The target is a CheW-like domain-containing protein from Sedimenticola sp.; domains of this family are best known as couplers in bacterial chemotaxis signaling.

Target sequence: MTQANEIRAVLIPINSGLLLLPNASVAEIVGYLEPEGQVNSPDWLLGMVSWRGQEVPLVCFDSLIGKPPEKRGVRARIAICNAIGKNPPRPYIAMLAQSIPRLARVTEEVIEADPEPQELGEAVIEQVLVKGENAWIPDFDKVEPLVEMALSQTDG

The binder is a small helical protein of 68 residues, and this was the first baseline:

Starting design: MSESEEDLSEEERRRREARRFFNKLPEPFREYILKVLIKFGVSEEKLEKMDNGEKALYTMKVLNNANQ

The model did not settle on a reliable way of seating this design on the target, so its starting contacts cannot be described. Nothing here was measured: the structures and the effects of mutations are all outputs of a structure prediction model, and no binding experiment was done. Each variant below was built on the baseline of its moment and compared with it.

## Variant 1: L63→E

L63→E, on the binder's fourth helix, was computed to be favorable and became the new baseline. L63 had no dependable placement to compare with. E63 lay against target residues I7 and A24, its side chain hydrogen-bonded to the backbone of N23 and A24, and its own backbone bonded to N23. A likely reason is that a carboxylate can form hydrogen bonds that leucine's hydrocarbon side chain cannot.

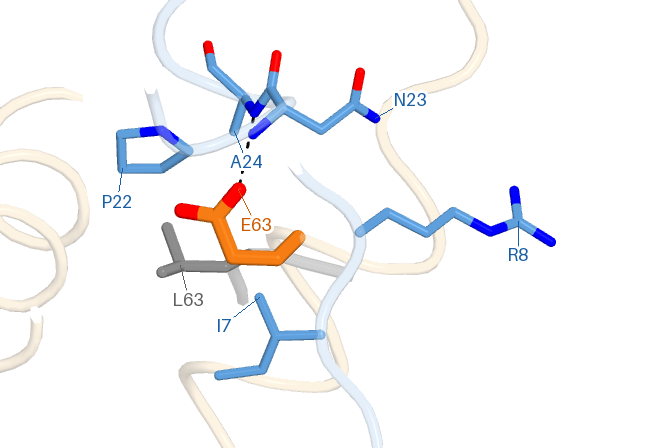
L63→E with target residues I7, R8, P22, N23 and A24; old side chain gray, new one orange, target residues blue. These views use one predicted model apiece and draw its polar contacts as dashes; the text counts only contacts that most of the models share.

## Variant 2: A18→V + Y32→I + L57→N + E63→Q

A18→V, Y32→I, L57→N and E63→Q together were inferior by the score, and the baseline stayed. In it, Y32 on helix 2 sat among the target's L21, P22, S25, I84, I137 and F140, while E63 held N23 and A24. A18 made slight contact with A4, and L57 had no steady partner. The variant lost its reliable placement, so the contacts cannot show which mutation did the harm.

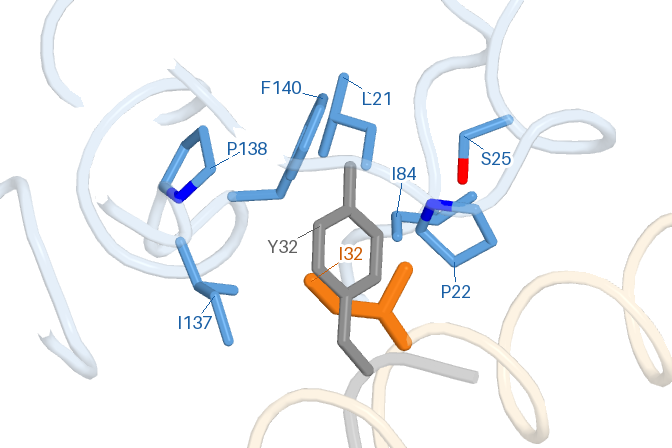
Y32→I with target residues L21, P22, S25, I84, I137, P138 and F140.

## Variant 3: P28→V + F29→L

P28→V and F29→L, neighbors at the start of helix 2, lowered predicted affinity as a pair and were not kept. P28 had rested on the target's I125 and E126, and F29 on L20, P22, I111 and I137. Neither replacement was placed dependably. Leucine is nonpolar like phenylalanine but lacks its flat aromatic ring, which may matter here, though the pair cannot separate the two effects.

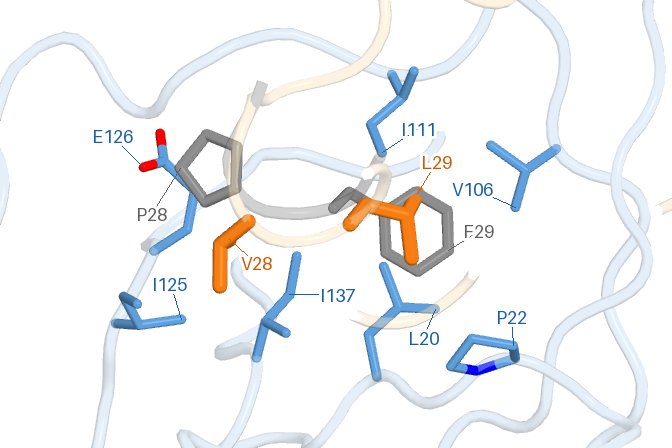
P28→V and F29→L with target residues L20, P22, V106, I111, I125, E126 and I137.

## Variant 4: Y32→F + T59→F

Y32→F and T59→F together brought a large increase in predicted affinity, and both were carried forward. F32 kept Y32's contacts with the target's L21, P22, I84, I137 and F140, losing only S25. On helix 4, T59 had touched I7; F59 reached both I7 and A24. Both changes remove a hydroxyl beside largely nonpolar target residues, a plausible reason for the gain, but their separate shares are unknown.

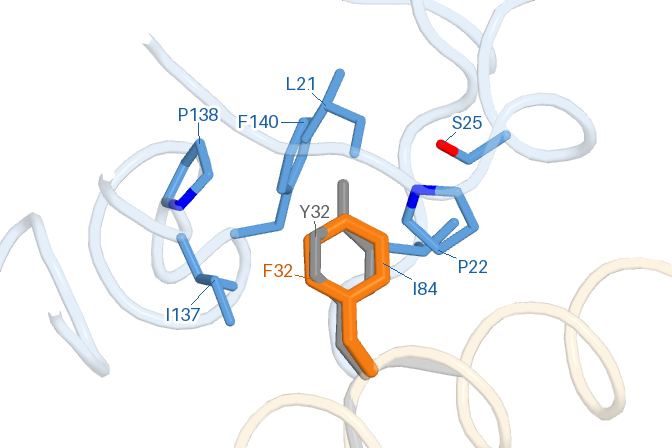
Y32→F with target residues L21, P22, S25, I84, I137, P138 and F140.

## Variant 5: M60→L

M60→L, on helix 4, was computed to be strongly unfavorable, so M60 stayed. M60 had touched the target's A4, and L60 touched both T2 and A4. Elsewhere, binder F21 gained V106 while P26 lost V128. These contacts do not explain so large a drop.

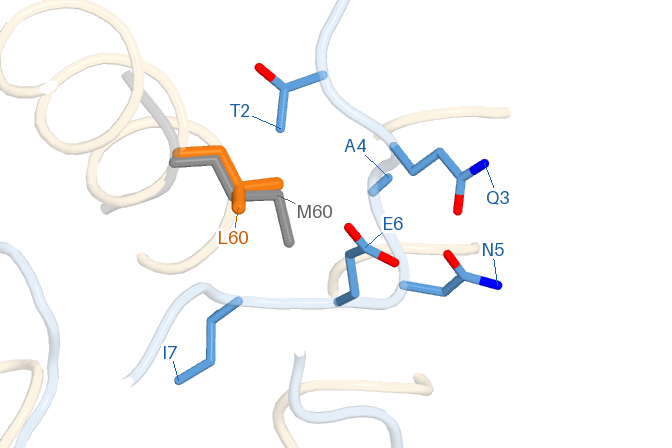
M60→L with target residues T2, Q3, A4, N5, E6 and I7.

## Variant 6: F21→H + F59→L

F21→H and F59→L together left predicted affinity about level, and the baseline was unchanged. F21, on helix 1, had spanned the target's N5, E6, I7, T107 and E108, whereas H21 kept only T107. L59 had weaker contact with I7 and A24 than F59. Binder residues F22 and L25 newly reached I7, and L25 also met V106, which may have offset some of the loss.

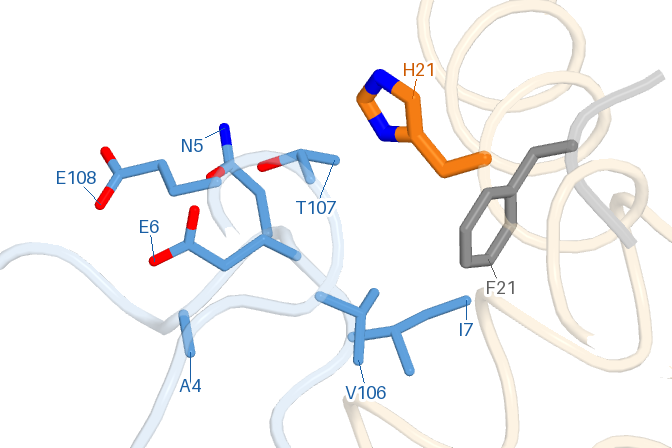
F21→H with target residues A4, N5, E6, I7, V106, T107 and E108.

## Variant 7: F21→H + F32→Y + K35→I + N64→E

F21→H, F32→Y, K35→I and N64→E in combination were inferior by the score and were set aside. Y32 kept all of F32's contacts and added side-chain hydrogen bonds to the backbone of the target's P138 and F140. K35, also on helix 2, had touched I84 and paired its positive charge with D141; I35 kept only I84. H21 again held just T107, and E64 lost N64's hydrogen bond to R8. The lost charge pair is one possible cause among several.

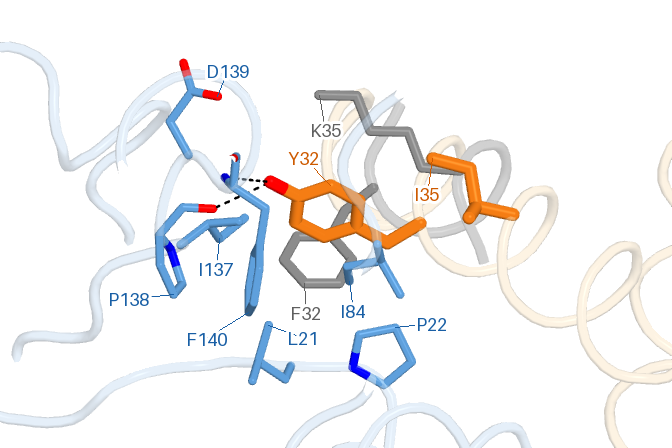
F32→Y and K35→I with target residues L21, P22, I84, I137, P138, D139 and F140.

## Variant 8: F32→R

F32→R was computed to be strongly unfavorable, and F32 remained. Of F32's five target neighbors, R32 kept P22 and I137 but lost L21, I84 and F140. The likely problem is a charged side chain in mostly nonpolar surroundings.

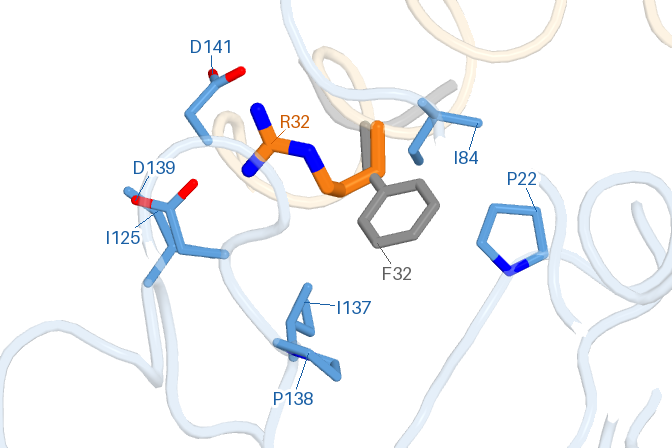
F32→R with target residues P22, I84, I125, I137, P138, D139 and D141.

## Variant 9: K35→V

With K35→V, predicted affinity decreased sharply, and K35 was retained. In the baseline K35 lay along the target's I84 and formed a salt bridge with D141. V35 had no dependable placement. Valine has no charge to offer an aspartate, which probably contributed.

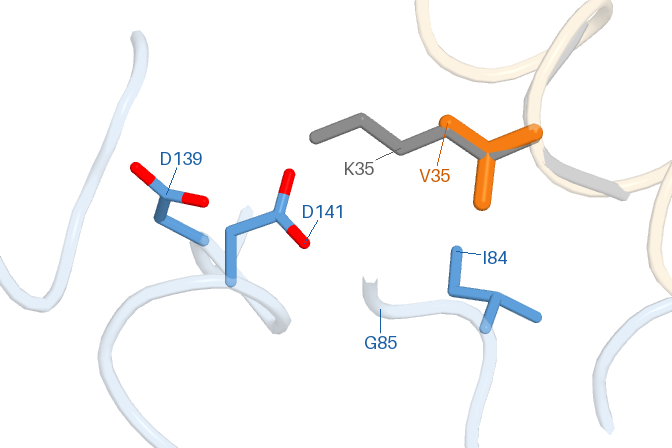
K35→V, laid onto the earlier design's pose, with target residues I84, G85, D139 and D141.

## Variant 10: F32→W

F32→W was far inferior by the score, so the baseline kept F32. Yet W32 held every target contact of F32, added S25 and P138, and its side chain hydrogen-bonded to the backbone of P138. Binder K24 also gained a salt bridge with E108. The contact list therefore does not account for the result; tryptophan's greater bulk is a possible cause.

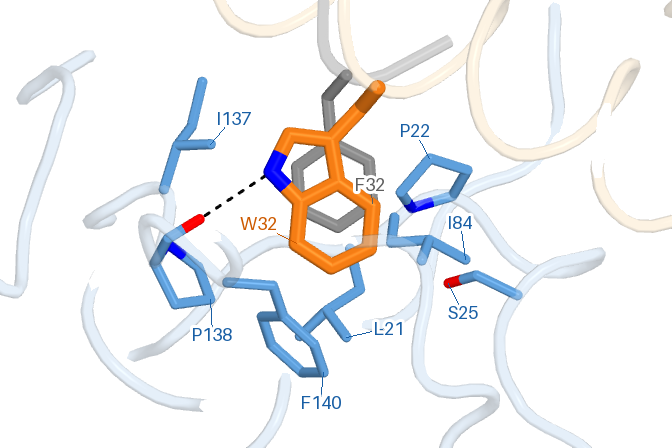
F32→W with target residues L21, P22, S25, I84, I137, P138 and F140.

## Variant 11: K35→L

K35→L caused a large decrease in predicted affinity and was not adopted. Leucine is longer than valine but equally uncharged, so it too cannot replace the salt bridge between K35 and the target's D141. Its placement was not dependable, leaving no new contacts to read.

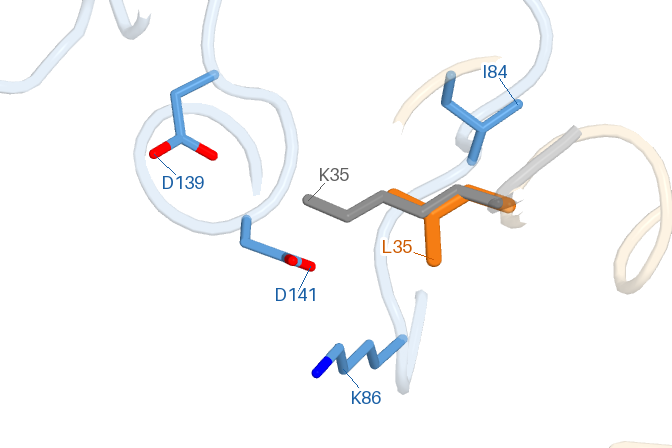
K35→L with target residues I84, K86, D139 and D141.

## Variant 12: P28→G + A56→Q + F59→I + K61→E

P28→G, A56→Q, F59→I and K61→E were computed to be favorable as a set, and all four entered the new baseline. P28 had lain against the target's I125 and E126; G28 instead made a backbone hydrogen bond to E126, as did neighboring E27. A56 had no steady partner, whereas the side chain of Q56 bonded to the backbone of A4 and E6. I59 kept I7 but not A24, and residue 61 had no steady contact before or after. The new hydrogen bonds may have helped, but no single mutation can be credited.

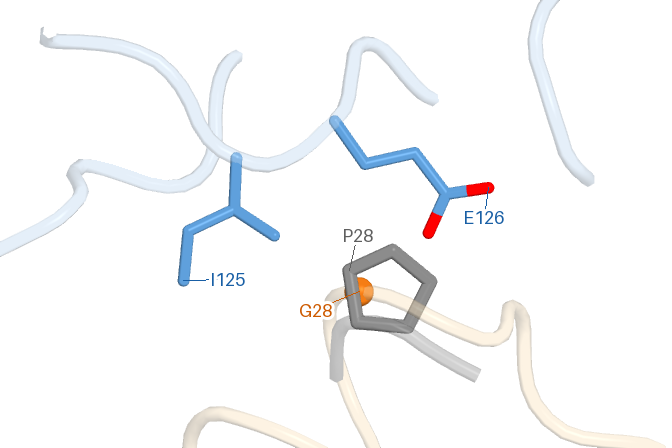
P28→G with target residues I125 and E126.

## Variant 13: E63→D

E63→D was superior by the score and became the baseline. E63 had contacted and hydrogen-bonded to the target's N23. D63 kept both interactions, touched A24 and formed a salt bridge with R8. Aspartate carries the same charge on a shorter side chain, and the added pairing with R8 is a reasonable explanation for the gain.

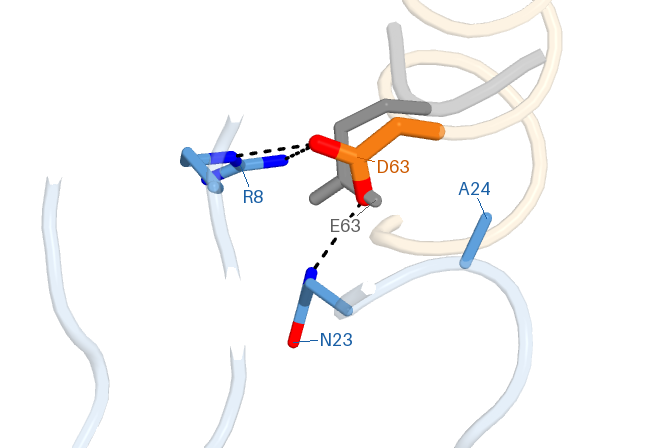
E63→D with target residues R8, N23 and A24.

## Variant 14: F32→I

F32→I left predicted affinity essentially unchanged, and F32 stayed. F32 now touched eight target residues; I32 kept P22, I84, I137 and F140 but lost L21, S25, I125 and P138. Binder V36 gained P22 and S25, which may partly have compensated. Isoleucine is smaller than phenylalanine but still nonpolar, in keeping with these surroundings.

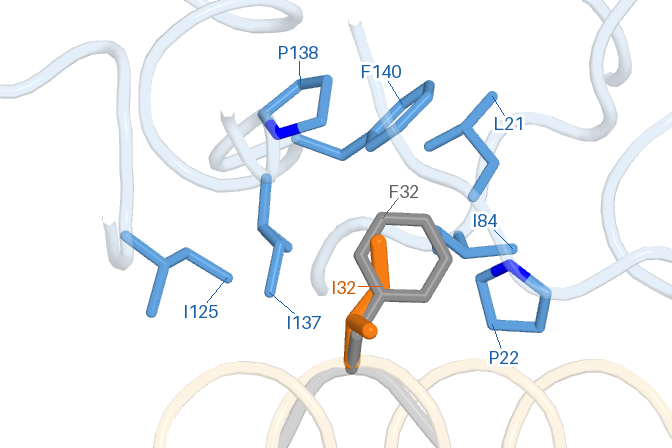
F32→I with target residues L21, P22, I84, I125, I137, P138 and F140.

## Variant 15: F29→L + D63→M

F29→L and D63→M together were computed to be unfavorable, and neither was kept. F29 had touched the target's I7, L20, P22, I111 and I137, but L29 kept only I137. M63 stayed near A24 while losing the salt bridge with R8 and the hydrogen bond to N23. Methionine cannot supply aspartate's charge, though the loss at position 29 may matter as well.

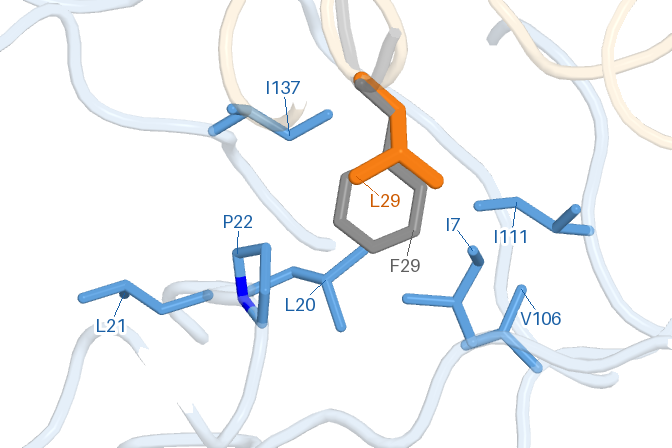
F29→L with target residues I7, L20, L21, P22, V106, I111 and I137.

## Variant 16: M60→F + D63→L

For M60→F with D63→L, predicted affinity decreased, and the baseline held. F60 exchanged T2 for Q3 and E6 while keeping A4, so it did not lack target contacts. L63 retained A24 but lost D63's interactions with R8 and N23. Losing the negative charge beside R8 is a likely factor, but the effect of M60→F cannot be separated from it.

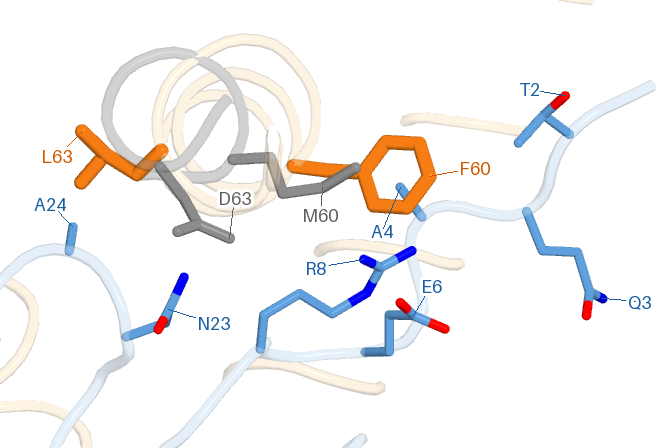
M60→F and D63→L with target residues T2, Q3, A4, E6, R8, N23 and A24.

## Variant 17: V36→N + Q56→N

V36→N and Q56→N together were far inferior by the score and were dropped. On helix 2, V36 had touched the target's I84; N36 moved to A24 and S25, with a hydrogen bond to S25. On helix 4, N56 lost Q56's hydrogen bonds to the backbone of A4 and E6, keeping slight contact with I7. Asparagine is shorter than glutamine, which may explain that loss, but the two effects remain entangled.

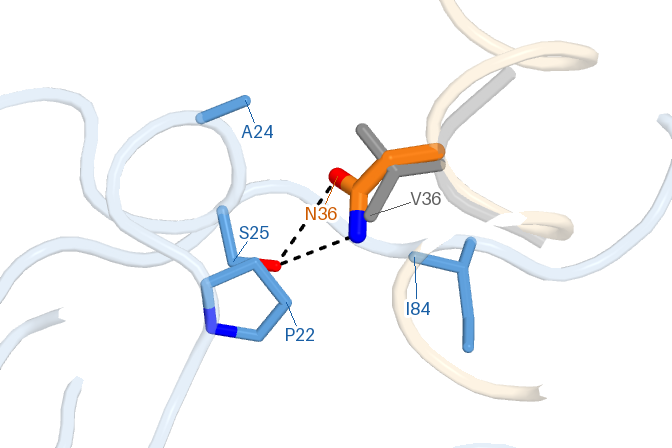
V36→N with target residues P22, A24, S25 and I84.

## Variant 18: G28→A + F32→W

G28→A and F32→W were computed to be strongly unfavorable together, and the baseline was unchanged. A28 touched the target's I125 and E126 but lost G28's backbone hydrogen bond to E126. W32 kept nearly all of F32's neighbors, missing only I125, while K35 lost its salt bridge with D139. Tryptophan's bulk may again be involved, although G28→A could share the blame.

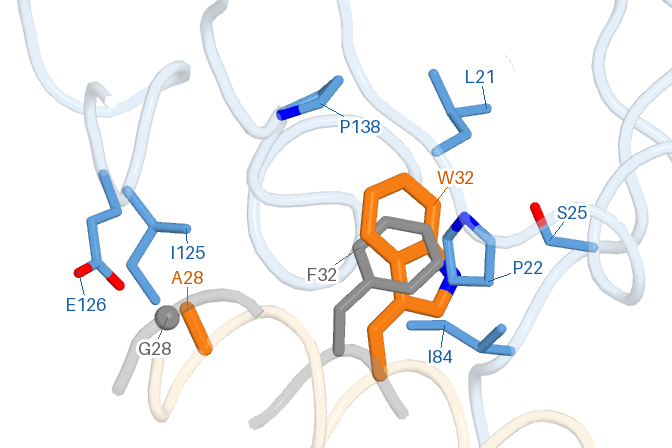
G28→A and F32→W with target residues L21, P22, S25, I84, I125, E126 and P138.

## Variant 19: F29→H + E31→Y + K35→D + Q56→T

F29→H, E31→Y, K35→D and Q56→T together produced a large drop in predicted affinity and were rejected. The baseline's F29 sat in a nonpolar patch, K35 paired with the target's D139 and D141, and Q56 held the backbone of A4 and E6; E31 only grazed I125. None of the replacements was placed dependably. K35→D sets a negative charge near two aspartates, a probable source of repulsion, but the other changes may also have contributed.

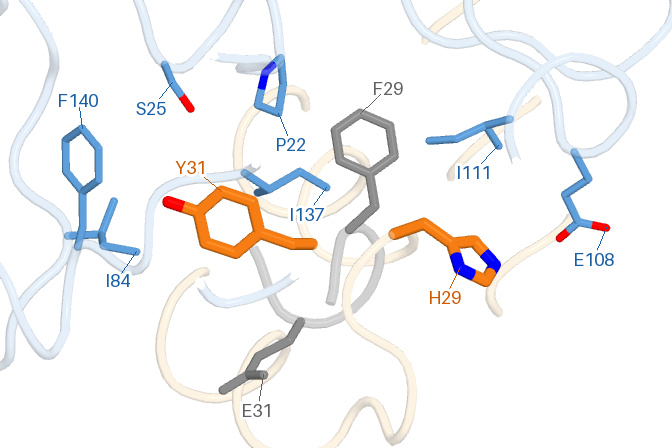
F29→H and E31→Y with target residues P22, S25, I84, E108, I111, I137 and F140.

## What this target wants from a binder

The best design overall was variant 13, with a large predicted gain over the start. It carries P28→G, Y32→F, A56→Q, T59→I, K61→E and L63→D.

Final design: MSESEEDLSEEERRRREARRFFNKLPEGFREFILKVLIKFGVSEEKLEKMDNGEKQLYIMEVDNNANQ

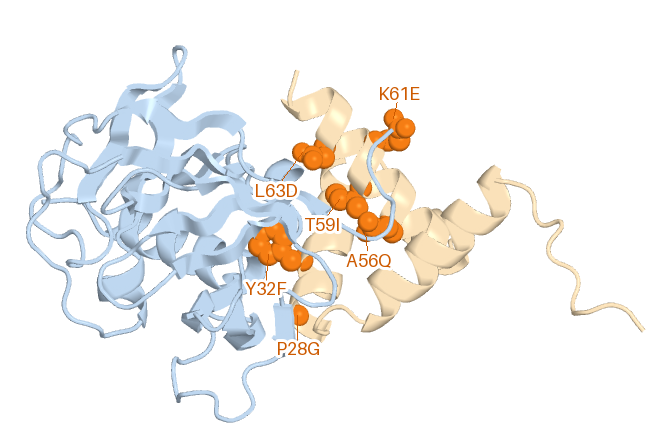
The whole final complex, target pale blue and binder pale orange, with side chains that differ from the start as orange spheres.

The predictions favor a compact nonpolar side chain at binder position 32, facing the target's P22, I84, I137 and F140. Phenylalanine and isoleucine scored about equally, while arginine and tryptophan alone were much worse. Position 29 appears to want phenylalanine against L20, P22, I111 and I137, though leucine and histidine were tried there only alongside other mutations.

Position 35 calls for lysine near D139 and D141: valine and leucine each cost a great deal alone, and combinations with isoleucine or aspartate also lost. Position 63 favors a short acid, aspartate over glutamate, to meet R8 and N23; combinations with uncharged residues there fell behind.

Keep methionine at position 60, since leucine alone was much worse, for reasons the contacts do not reveal. Glutamine at 56 and glycine at 28 are sensible choices for their hydrogen bonds to the target, but their individual value was never isolated. Position 59 seems to suit a nonpolar side chain, with its best shape unsettled, and the need for phenylalanine at 21 is likewise open.

Above all, the predictions advise against placing charge in the nonpolar patch around position 32, removing the charges that pair with R8, D139 and D141, or assuming that more contacts mean a better design.